The surface this antibody Fv covers is largely helical, rich in tyrosine and histidine, and bordered by loops and short strands that carry charged side chains. It belongs to a DinB superfamily protein from Flavobacteriales. Every structure and binding effect described here is computed, and none is measured.

Target sequence: MRKEDLSKTEFNPYYQTYIDKSGDLTLHSGLKINGDKTIAFLESIPEEKLEYRYVEGKWTIKEIILHLIDTERIFAYRALCIARHDQSVFPGFDQDEYVVQSNANQRHIDSLIDEYKAVRHSTIILFGSMLSTDLCRIGTASESDISPRAIAFITIGHENHHCDIIKERYL

Starting antibody: VH: QVQLQQSRAELARPGASVKMSCKASGYTSGDYIIQWVKQRPGQALEWIGYIDIDTDSTKNNQKFKDKATLTADKSSSTAYMQLSSLTSDDSAVYYCARRTPDNVYWGQGTTLTVSS VL: DIVLTQSPAILSVTPGDSVSLSCRASQSISRYLHWYQQRSHESPRLLITYASKLKSGIPSRFSGNGSGTDFTLNINSVETEDFGMYFCQQMFDLAFTFGGGTKLEIK

Predicted complex (target, then binder):
């Protein structure tokens, strides 16, 4: 499956820009290859930059990394539930409050990267277990329709977006 | 949380140009797509266009393609709108706005008065 | 291009009346419609998201329904603070398209 297979009704239009940033790979290859690329990039970040804020009030790089991890867990949970025919309506989450409560800056970068790796591995296995019909199933998050396959491309595009921000504004 | 702070009211003469700003504050993981909206007194809200602060990508309502120029400064998270060749029809309140899946955040508005 | 048509343009009522405001889309927009209230000299205030979800802090006398092309904002027992302009906005794409508005005024 590729991002071009998505119908316009499989995701909130808010996510279109993330899907556009997800690259040209298939869903399964994208999760693996983009994950490896993200890990290599995170490992390359100079230690002195990890708690830098390019403007007062913006996140540090550690906070961005934890935001990626938290977001992927929440998205994977939604994908799991939708694939299982769970009819729940999934709420949004307050990403700013999650970052505030996370204590990300008190963590060592190796711990954050290890958590990223564990979460991505879980995501890869979960999506690898889904049938094509599971991947196309429609559920509801924040009052809008979403499919597991849309979630996968949003996850890839979202991490690329934040990696680009780190490159352009922090390094 | 997210707040959009717009520049102060402007007074201008016909034929001039003005540039107004919209500064986004707070944390966000989403794209910084800033919408611009015009409202003349007692009139409907008119969509002008949007800009993605991160990429400088824009889309304009065709009605405003020669009137409004959208730019951004990603280091300060600020969007700008320049209105050119001003006429009395440009006298209005101009809003910036930003959407998320759960909300739409509005700036306080910038009033432009064009008079001779 | 998505066009939103609001009706009526003006609605004159007495406080205590119940009213319905209509918004029609030129194509299906699913439930991707928001409703706003705007009082004189104020920024638009978001009332309803996704056709029917009442925003936190908005009085329960406001409600919304509809999907596809036909949408309704209901105000049960209009209060004096409710007079003003009401706009619908489509959220089906990234463009901020608005209806022409309905003015709710005292009779």
């Amino acid at each position: 499956m590729r991002k071009e297979d998505l119908s316009k009704t499989e995701f909130n239009p808010y996510y279109q820009t993330y899907i556009d940033k997800s690259g040209d790979l298939t869903l399964h290859s994208g999760l693996k290859i983009n994950g490896d690329k993200t890990i290599a990039f995170l490992e390359s970040i100079p230690e002195e930059k990890l708690e830098y804020r390019y403007v007062e009030g913006k996140w540090t790089i550690k906070e961005i990394i934890l935001h990626l991890i938290d977001t992927e867990r929440i998205f994977a949970y939604r994908a799991l539930c939708i694939a299982r025919h769970d009819q729940s309506v999934f709420p949004g989450f307050d990403q700013d409050e999650y970052v505030v409560q996370s204590n990300a800056n008190q963590r060592h970068i190796d711990s954050l990267i290890d958590e990223y790796k564990a979460v991505r591995h879980s995501t890869i296995i979960l999506f690898g277990s889904m049938l094509s019909t599971d991947l196309c199933r429609i559920g509801t998050a924040s009052e809008s329709d979403i499919s597991p396959r849309a979630i996968a491309f949003i996850t890839i595009g979202h991490e690329n977006h934040h990696c680009d921000i780190i490159k352009e504004r922090y390094l | 949380q997210v707040q959009l702070q717009q520049s102060r009211a402007e007074l201008a003469r016909p034929g001039a140009s003005v540039k107004m700003s919209c500064k986004a504050s707070g944390y966000t993981s989403g794209d910084y797509i800033i919408q611009w909206v015009k409202q003349r007194p007692g009139q409907a809200l008119e969509w002008i266009g949007y800009i993605d602060i991160d990429t400088d990508s824009t889309k304009n309502n065709q009605k405003f393609k020669d009137k409004a120029t959208l730019t951004a400064d990603k280091s300060s998270s600020t969007a700008y709108m320049q209105l050119s060749s001003l006429t009395s029809d440009d006298s209005a309140v101009y809003y910036c706005a930003r959407r998320t899946p759960d909300n739409v955040y509005w700036g306080q508005g910038t009033t432009l008065t064009v008079s001779s | 291009d998505i066009v939103l048509t609001q009706s009526p343009a003006i609605l004159s009522v007495t406080p205590g009346d119940s009213v319905s405001l209509s918004c029609r889309a030129s194509q299906s927009i699913s439930r991707y419609l928001h409703w706003y209230q705007q009082r004189s000299h104020e920024s638009p205030r978001l009332l309803i998201t996704y056709a029917s979800k009442l925003k936190s802090g908005i009085p329960s006398r406001f409600s919304g329904n509809g999907s596809g092309t036909d949408f309704t904002l209901n105000i049960n027992s209009v209060e004096t603070e409710d007079f003003g302009m009401y706009f619908c906005q489509q959220m089906f794409d990234l463009a901020f398209t608005f209806g022409g508005g309905t003015k709710l005024e005292i009779k």

Numbering runs sequentially along each chain. Antibody residues are marked VH or VL, and unmarked residues are the target's. Each step is compared with the baseline, the best design so far.

Step 1 changes VL lysine 53 to phenylalanine, and the model suggests higher affinity. The lysine, in CDR-L2, lies against Glu143 without forming a salt bridge. The ring keeps that contact and also reaches Val89, so covering more nonpolar surface probably explains the gain. This becomes the baseline.

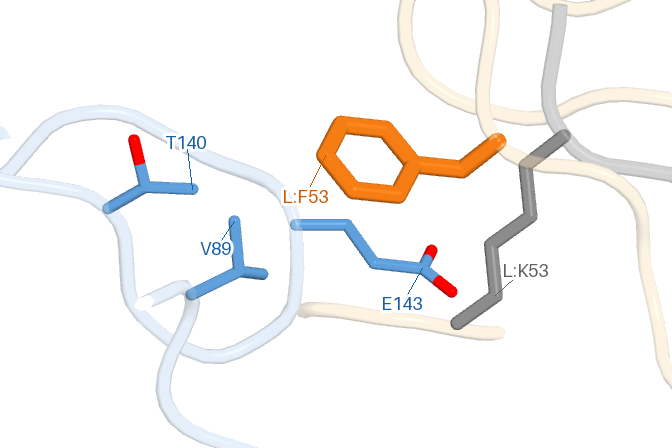
VL lysine 53 (old side chain, gray) to phenylalanine (new, orange), with target Val89, Thr140 and Glu143 in blue. Each close-up shows one of several predicted models, with close polar atoms joined by dashes; the text counts only contacts that most of the models share.

Following step 2, VH arginine 99 to proline, VH threonine 100 to glycine and VL aspartate 93 to glutamate, predicted binding is severely impaired. The arginine hydrogen-bonds to Asn12, while the other two only graze the target. The edited antibody cannot be placed reliably, perhaps because adjacent proline and glycine reshape CDR-H3.

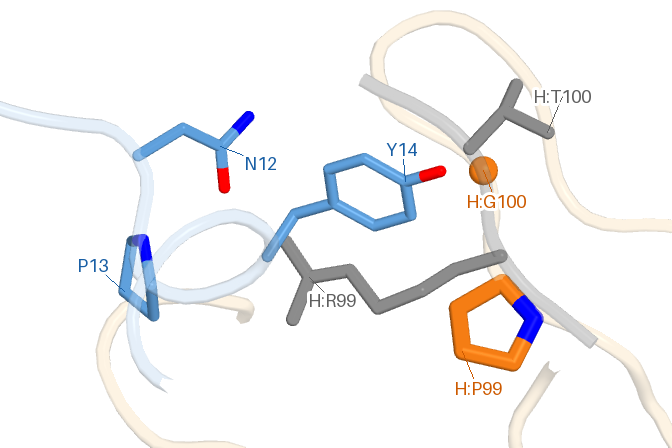
VH arginine 99 to proline and threonine 100 to glycine, near Asn12, Pro13 and Tyr14.

For step 3, VH isoleucine 33 to glutamine, VL methionine 91 to tryptophan and VL phenylalanine 92 to histidine, the computed verdict is strongly unfavorable. The original hydrophobic residues only brush Thr9, Pro13 and Thr17. Such light contacts do not explain the loss, and no trustworthy new pose emerges.

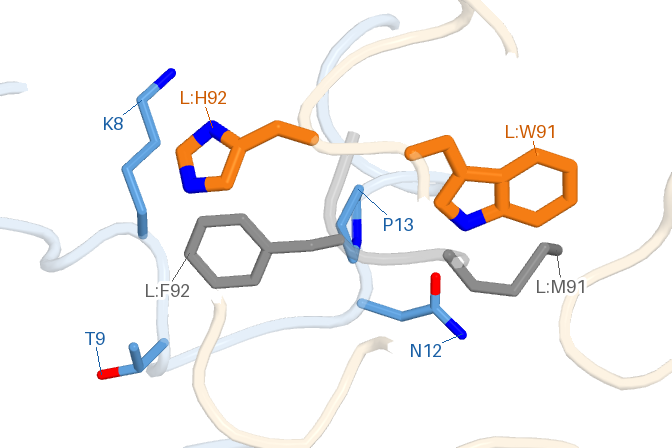
VL methionine 91 to tryptophan and phenylalanine 92 to histidine, near Thr9 and Pro13.

Step 4 takes VH glycine 26 to isoleucine and VH aspartate 31 to asparagine, which the model suggests raises affinity. Both sit in CDR-H1. The isoleucine hardly meets the target, but the asparagine rests on Tyr14 and hydrogen-bonds to its backbone, while its own backbone bonds to Tyr18. An amide can donate hydrogen bonds, which may explain why it engages where aspartate only skimmed. Both edits are kept.

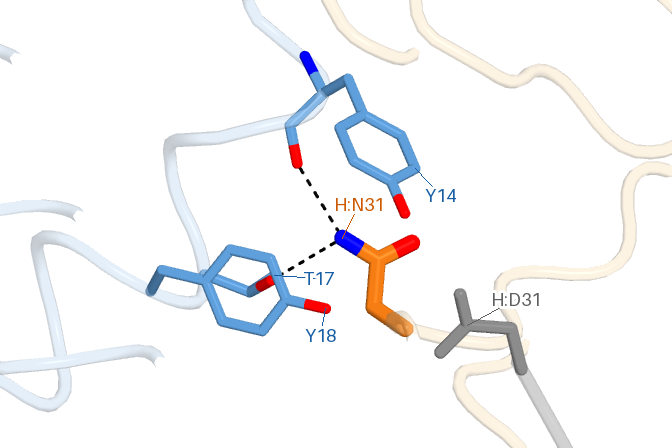
VH aspartate 31 to asparagine by Tyr14, Thr17 and Tyr18, with the old binder overlaid on the new pose.

After step 5, VL arginine 31 to lysine, the modelled complex shows impaired binding. This CDR-L1 position keeps its salt bridge to Asp145 but loses a hydrogen bond to the Glu143 backbone. Arginine's branched head apparently serves both partners better than a single amine, and it stays.

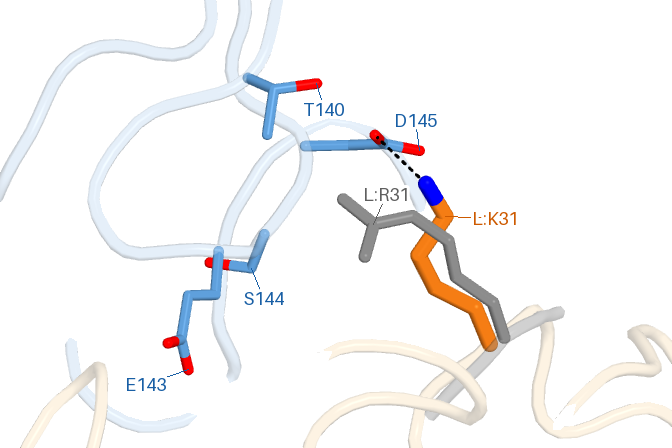
VL arginine 31 to lysine, beside Glu143 and Asp145.

Looking at step 6, VH arginine 98 to histidine, VH aspartate 102 to valine and VL tyrosine 50 to arginine, the predicted verdict is very unfavorable. In the baseline, the tyrosine bonds to Asn12 and covers Glu143 and Ser144, and the aspartate leans on Ser142 and Glu143. Disturbing this patch may be costly, but there is no dependable structure to check.

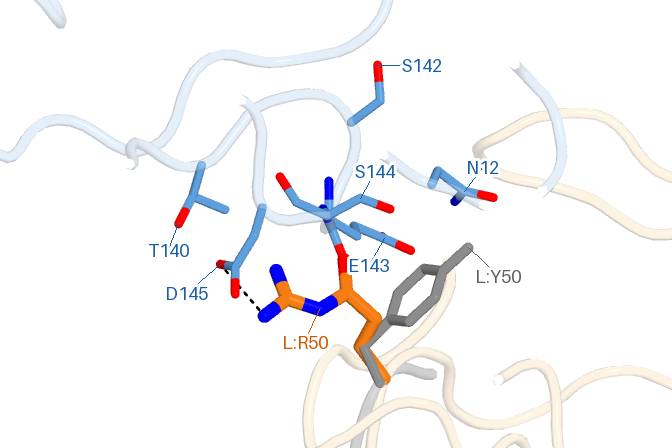
VL tyrosine 50 to arginine, with Asn12, Glu143 and Ser144.

In step 7, VH serine 29 to leucine and VL phenylalanine 53 to lysine leave modelled affinity far lower. The serine touched Trp59 and His67 and bonded to Gln95, whereas the leucine lands by Tyr14 and Tyr18, indicating a shifted pose. The lysine also gives up Val89. Either change could contribute, and neither is kept.

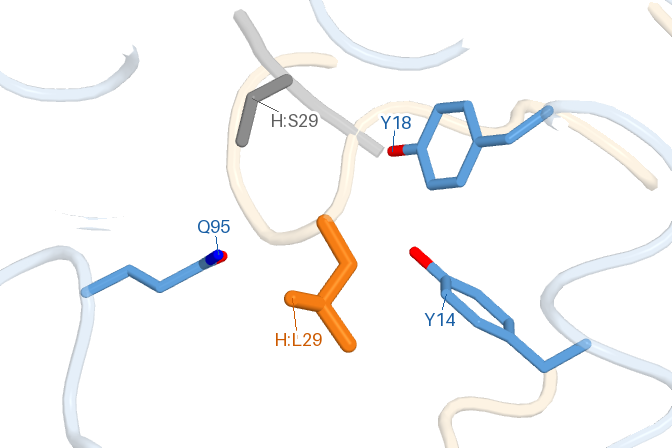
VH serine 29 to leucine near Tyr14, Tyr18 and Gln95, with the old binder overlaid on the new pose.

Following step 8, VH threonine 28 to serine and VH glycine 30 to aspartate, the complex shows improved predicted binding. The serine trades packing against Lys58 and Trp59 for a hydrogen bond to Gln95. Where glycine offered almost nothing, aspartate bonds to Tyr18, Gln95, His158 and His162, a cluster of potential donors that seems well suited to a carboxylate. Both join the baseline.

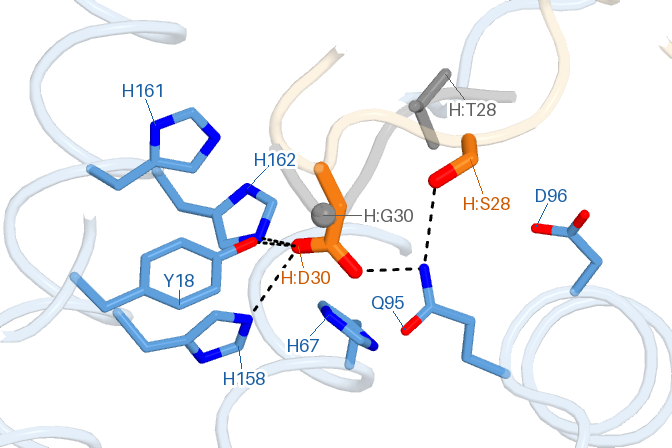
VH threonine 28 to serine and glycine 30 to aspartate, with Tyr18, Gln95, His158 and His162.

For step 9, VH serine 29 to leucine, VH aspartate 52 to asparagine and VL phenylalanine 53 to lysine, the computed verdict is unfavorable. This time the leucine nestles among Tyr54, Lys58, Trp59, Ile64 and Ile165, while VH position 52 remains marginal. The Val89 contact disappears again, along with neighboring contacts to Glu143, and these losses may outweigh the new packing.

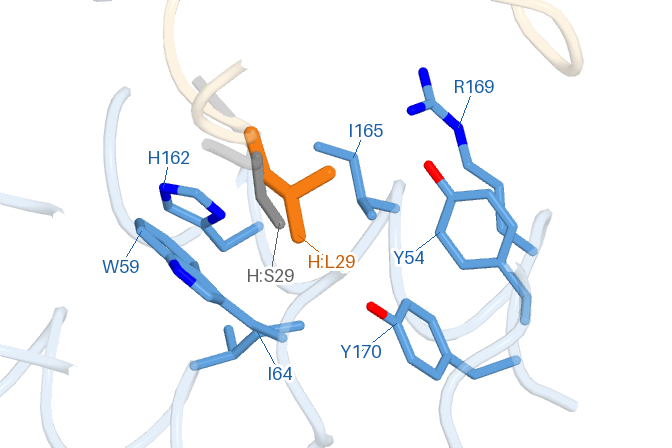
VH serine 29 to leucine, among Tyr54, Trp59, Ile64 and Ile165.

Step 10 combines VH aspartate 30 to serine, VL phenylalanine 53 to tryptophan and VL leucine 94 to isoleucine, and the model suggests much lower affinity. Serine retains only Gln95 from the aspartate's network. Tryptophan adds contact with Thr140, while isoleucine lets go of Pro13. The dismantled polar network is the likeliest cause, though it is not tested alone.

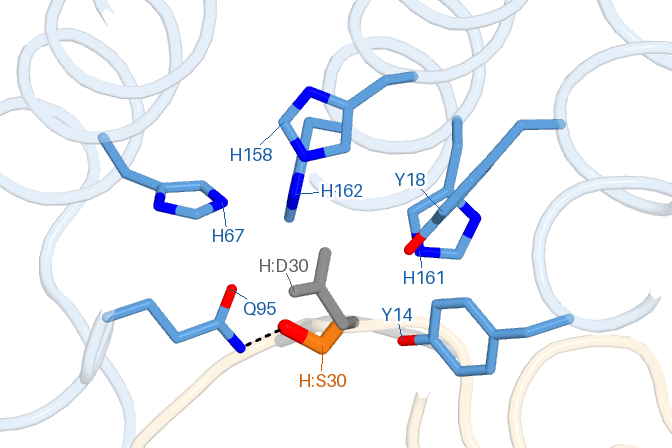
VH aspartate 30 to serine, with Tyr18, Gln95, His158 and His162.

After step 11, VH serine 29 to leucine, VH aspartate 54 to asparagine and VH threonine 55 to isoleucine, predicted binding improves. The leucine fills a hydrophobic pocket formed by Trp59, Ile64, Ile165 and Tyr170. In CDR-H2, a backbone hydrogen bond replaces the salt bridge to Arg169, and the isoleucine reaches His161. Unlike steps 7 and 9, this design retains VL Phe53, so the leucine's companions may decide the result. All three edits carry forward.

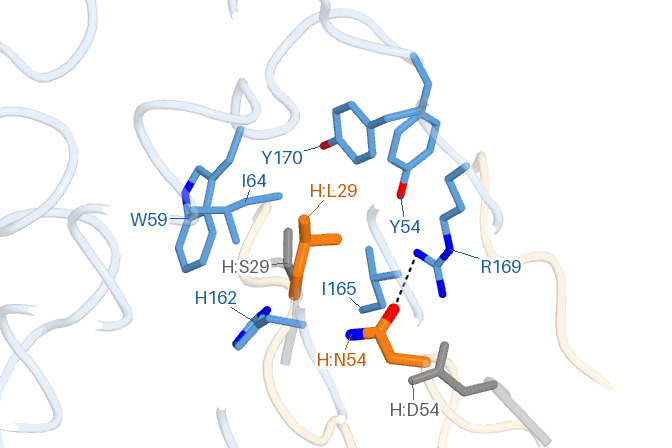
VH serine 29 to leucine and aspartate 54 to asparagine, with Trp59, Ile64, Ile165 and Arg169.

Looking at step 12, VH tyrosine 27 to glutamine, VH serine 28 to leucine and VL phenylalanine 53 to tyrosine, the predicted verdict is about neutral. These positions lose contact with Gly57, Gln95 and Val89 respectively, while VH Asn31 gains hydrogen bonds to Tyr14 and Tyr18. The effects may cancel, and the baseline stands.

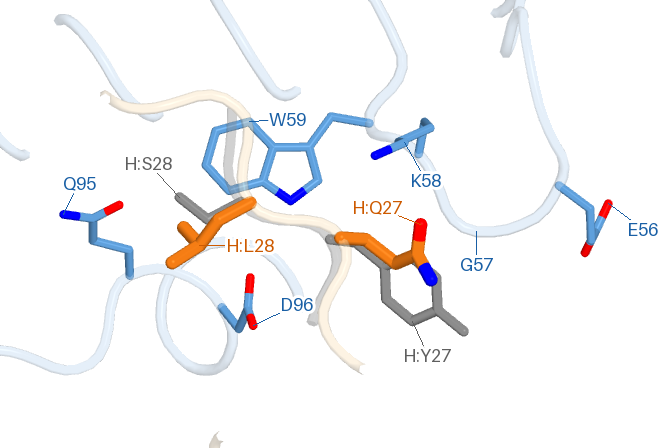
VH tyrosine 27 to glutamine and serine 28 to leucine, near Lys58, Trp59 and Asp96.

In step 13, VH asparagine 31 to valine, VL tyrosine 50 to leucine and VL aspartate 93 to phenylalanine leave expected affinity far lower. Valine and leucine still pack, but cannot make the side-chain hydrogen bonds to Thr17, the Tyr14 backbone and Asn12. The phenylalanine merely skirts Pro13. Nonpolar bulk seems a poor substitute for these polar links.

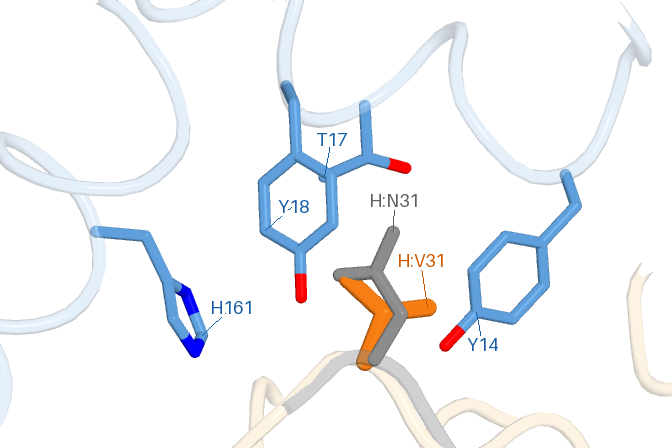
VH asparagine 31 to valine, beside Tyr14, Thr17 and Tyr18.

Following step 14, VH leucine 29 to glycine and VL serine 30 to alanine, computed binding is impaired. Glycine preserves the backbone bond to His161 but empties the hydrophobic pocket. Since the serine was only peripheral, the missing leucine probably matters more.

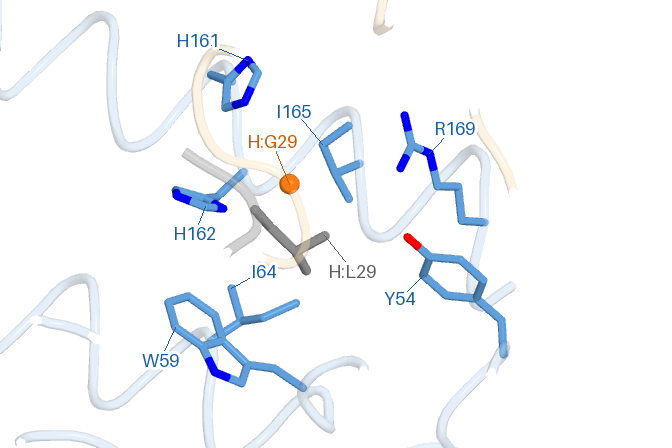
VH leucine 29 to glycine, with Trp59, Ile64, His161 and Ile165.

For step 15, VH arginine 99 to glutamine and VH threonine 100 to valine, the modelled verdict is favorable. The arginine's bond to Asn12 is lost, and both new CDR-H3 residues only graze Tyr14, so their contacts do not explain the gain. The pair enters the baseline.

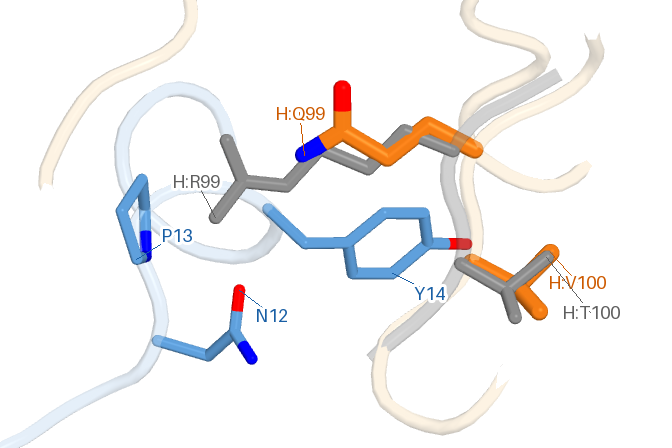
VH arginine 99 to glutamine and threonine 100 to valine, near Asn12 and Tyr14.

Step 16 changes VL aspartate 93 to leucine, and the model suggests lower affinity. Either side chain at this CDR-L3 position scarcely reaches Lys8 and Pro13, leaving no clear structural reason. The aspartate stays.

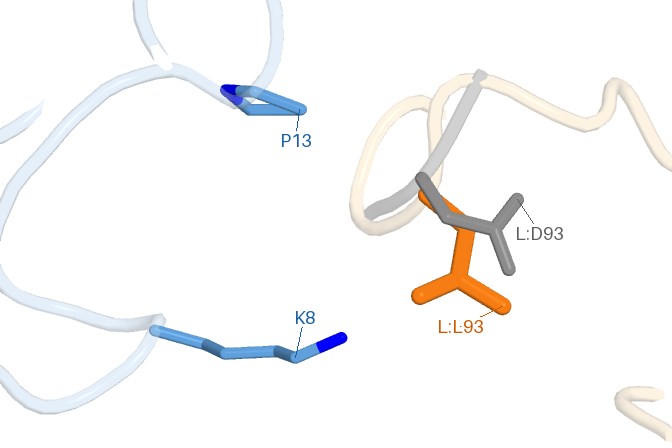
VL aspartate 93 to leucine, near Lys8 and Pro13.

The best design is the baseline from step 15, with a confidently modelled interface and far better predicted binding than the start: VH: QVQLQQSRAELARPGASVKMSCKASIYSLDNYIIQWVKQRPGQALEWIGYIDINIDSTKNNQKFKDKATLTADKSSSTAYMQLSSLTSDDSAVYYCARQVPDNVYWGQGTTLTVSS VL: DIVLTQSPAILSVTPGDSVSLSCRASQSISRYLHWYQQRSHESPRLLITYASFLKSGIPSRFSGNGSGTDFTLNINSVETEDFGMYFCQQMFDLAFTFGGGTKLEIK

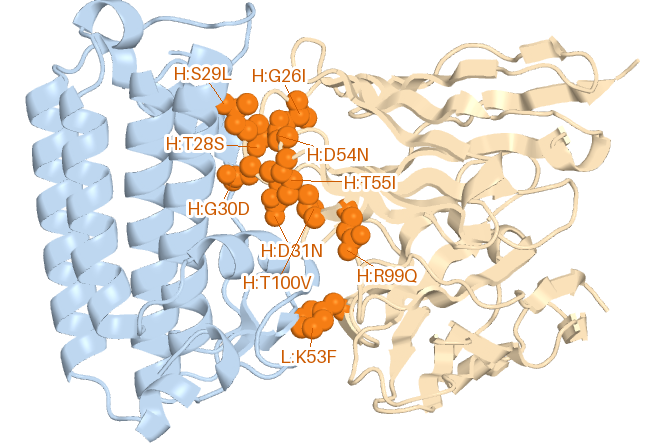
The final complex, with the target pale blue, the binder pale orange and side chains that differ from the start as orange spheres.

Against this target, the predictions favor a CDR-H1 that matches neighboring sites with different chemistry. VH Leu29 supplies a hydrophobic side chain for the Trp59 pocket, VH Asp30 a carboxylate for His67, Gln95, His158 and His162, and VH Asn31 an amide for the helix bearing Tyr14 and Thr17. Around Glu143, they favor VL Arg31 bridging to Asp145, VL Tyr50 bonding to Asn12 and VL Phe53 reaching Val89.

They disfavor lysine at VL 31 or 53 and leucine at VL 93. With less certainty, because the edits came in groups, they also argue against shrinking VH 29 or 30, removing the hydrogen-bonding groups at VH 31 and VL 50, replacing the hydrophobic residues at VH 33 and VL 91 and 92, and putting proline and glycine at VH 99 and 100.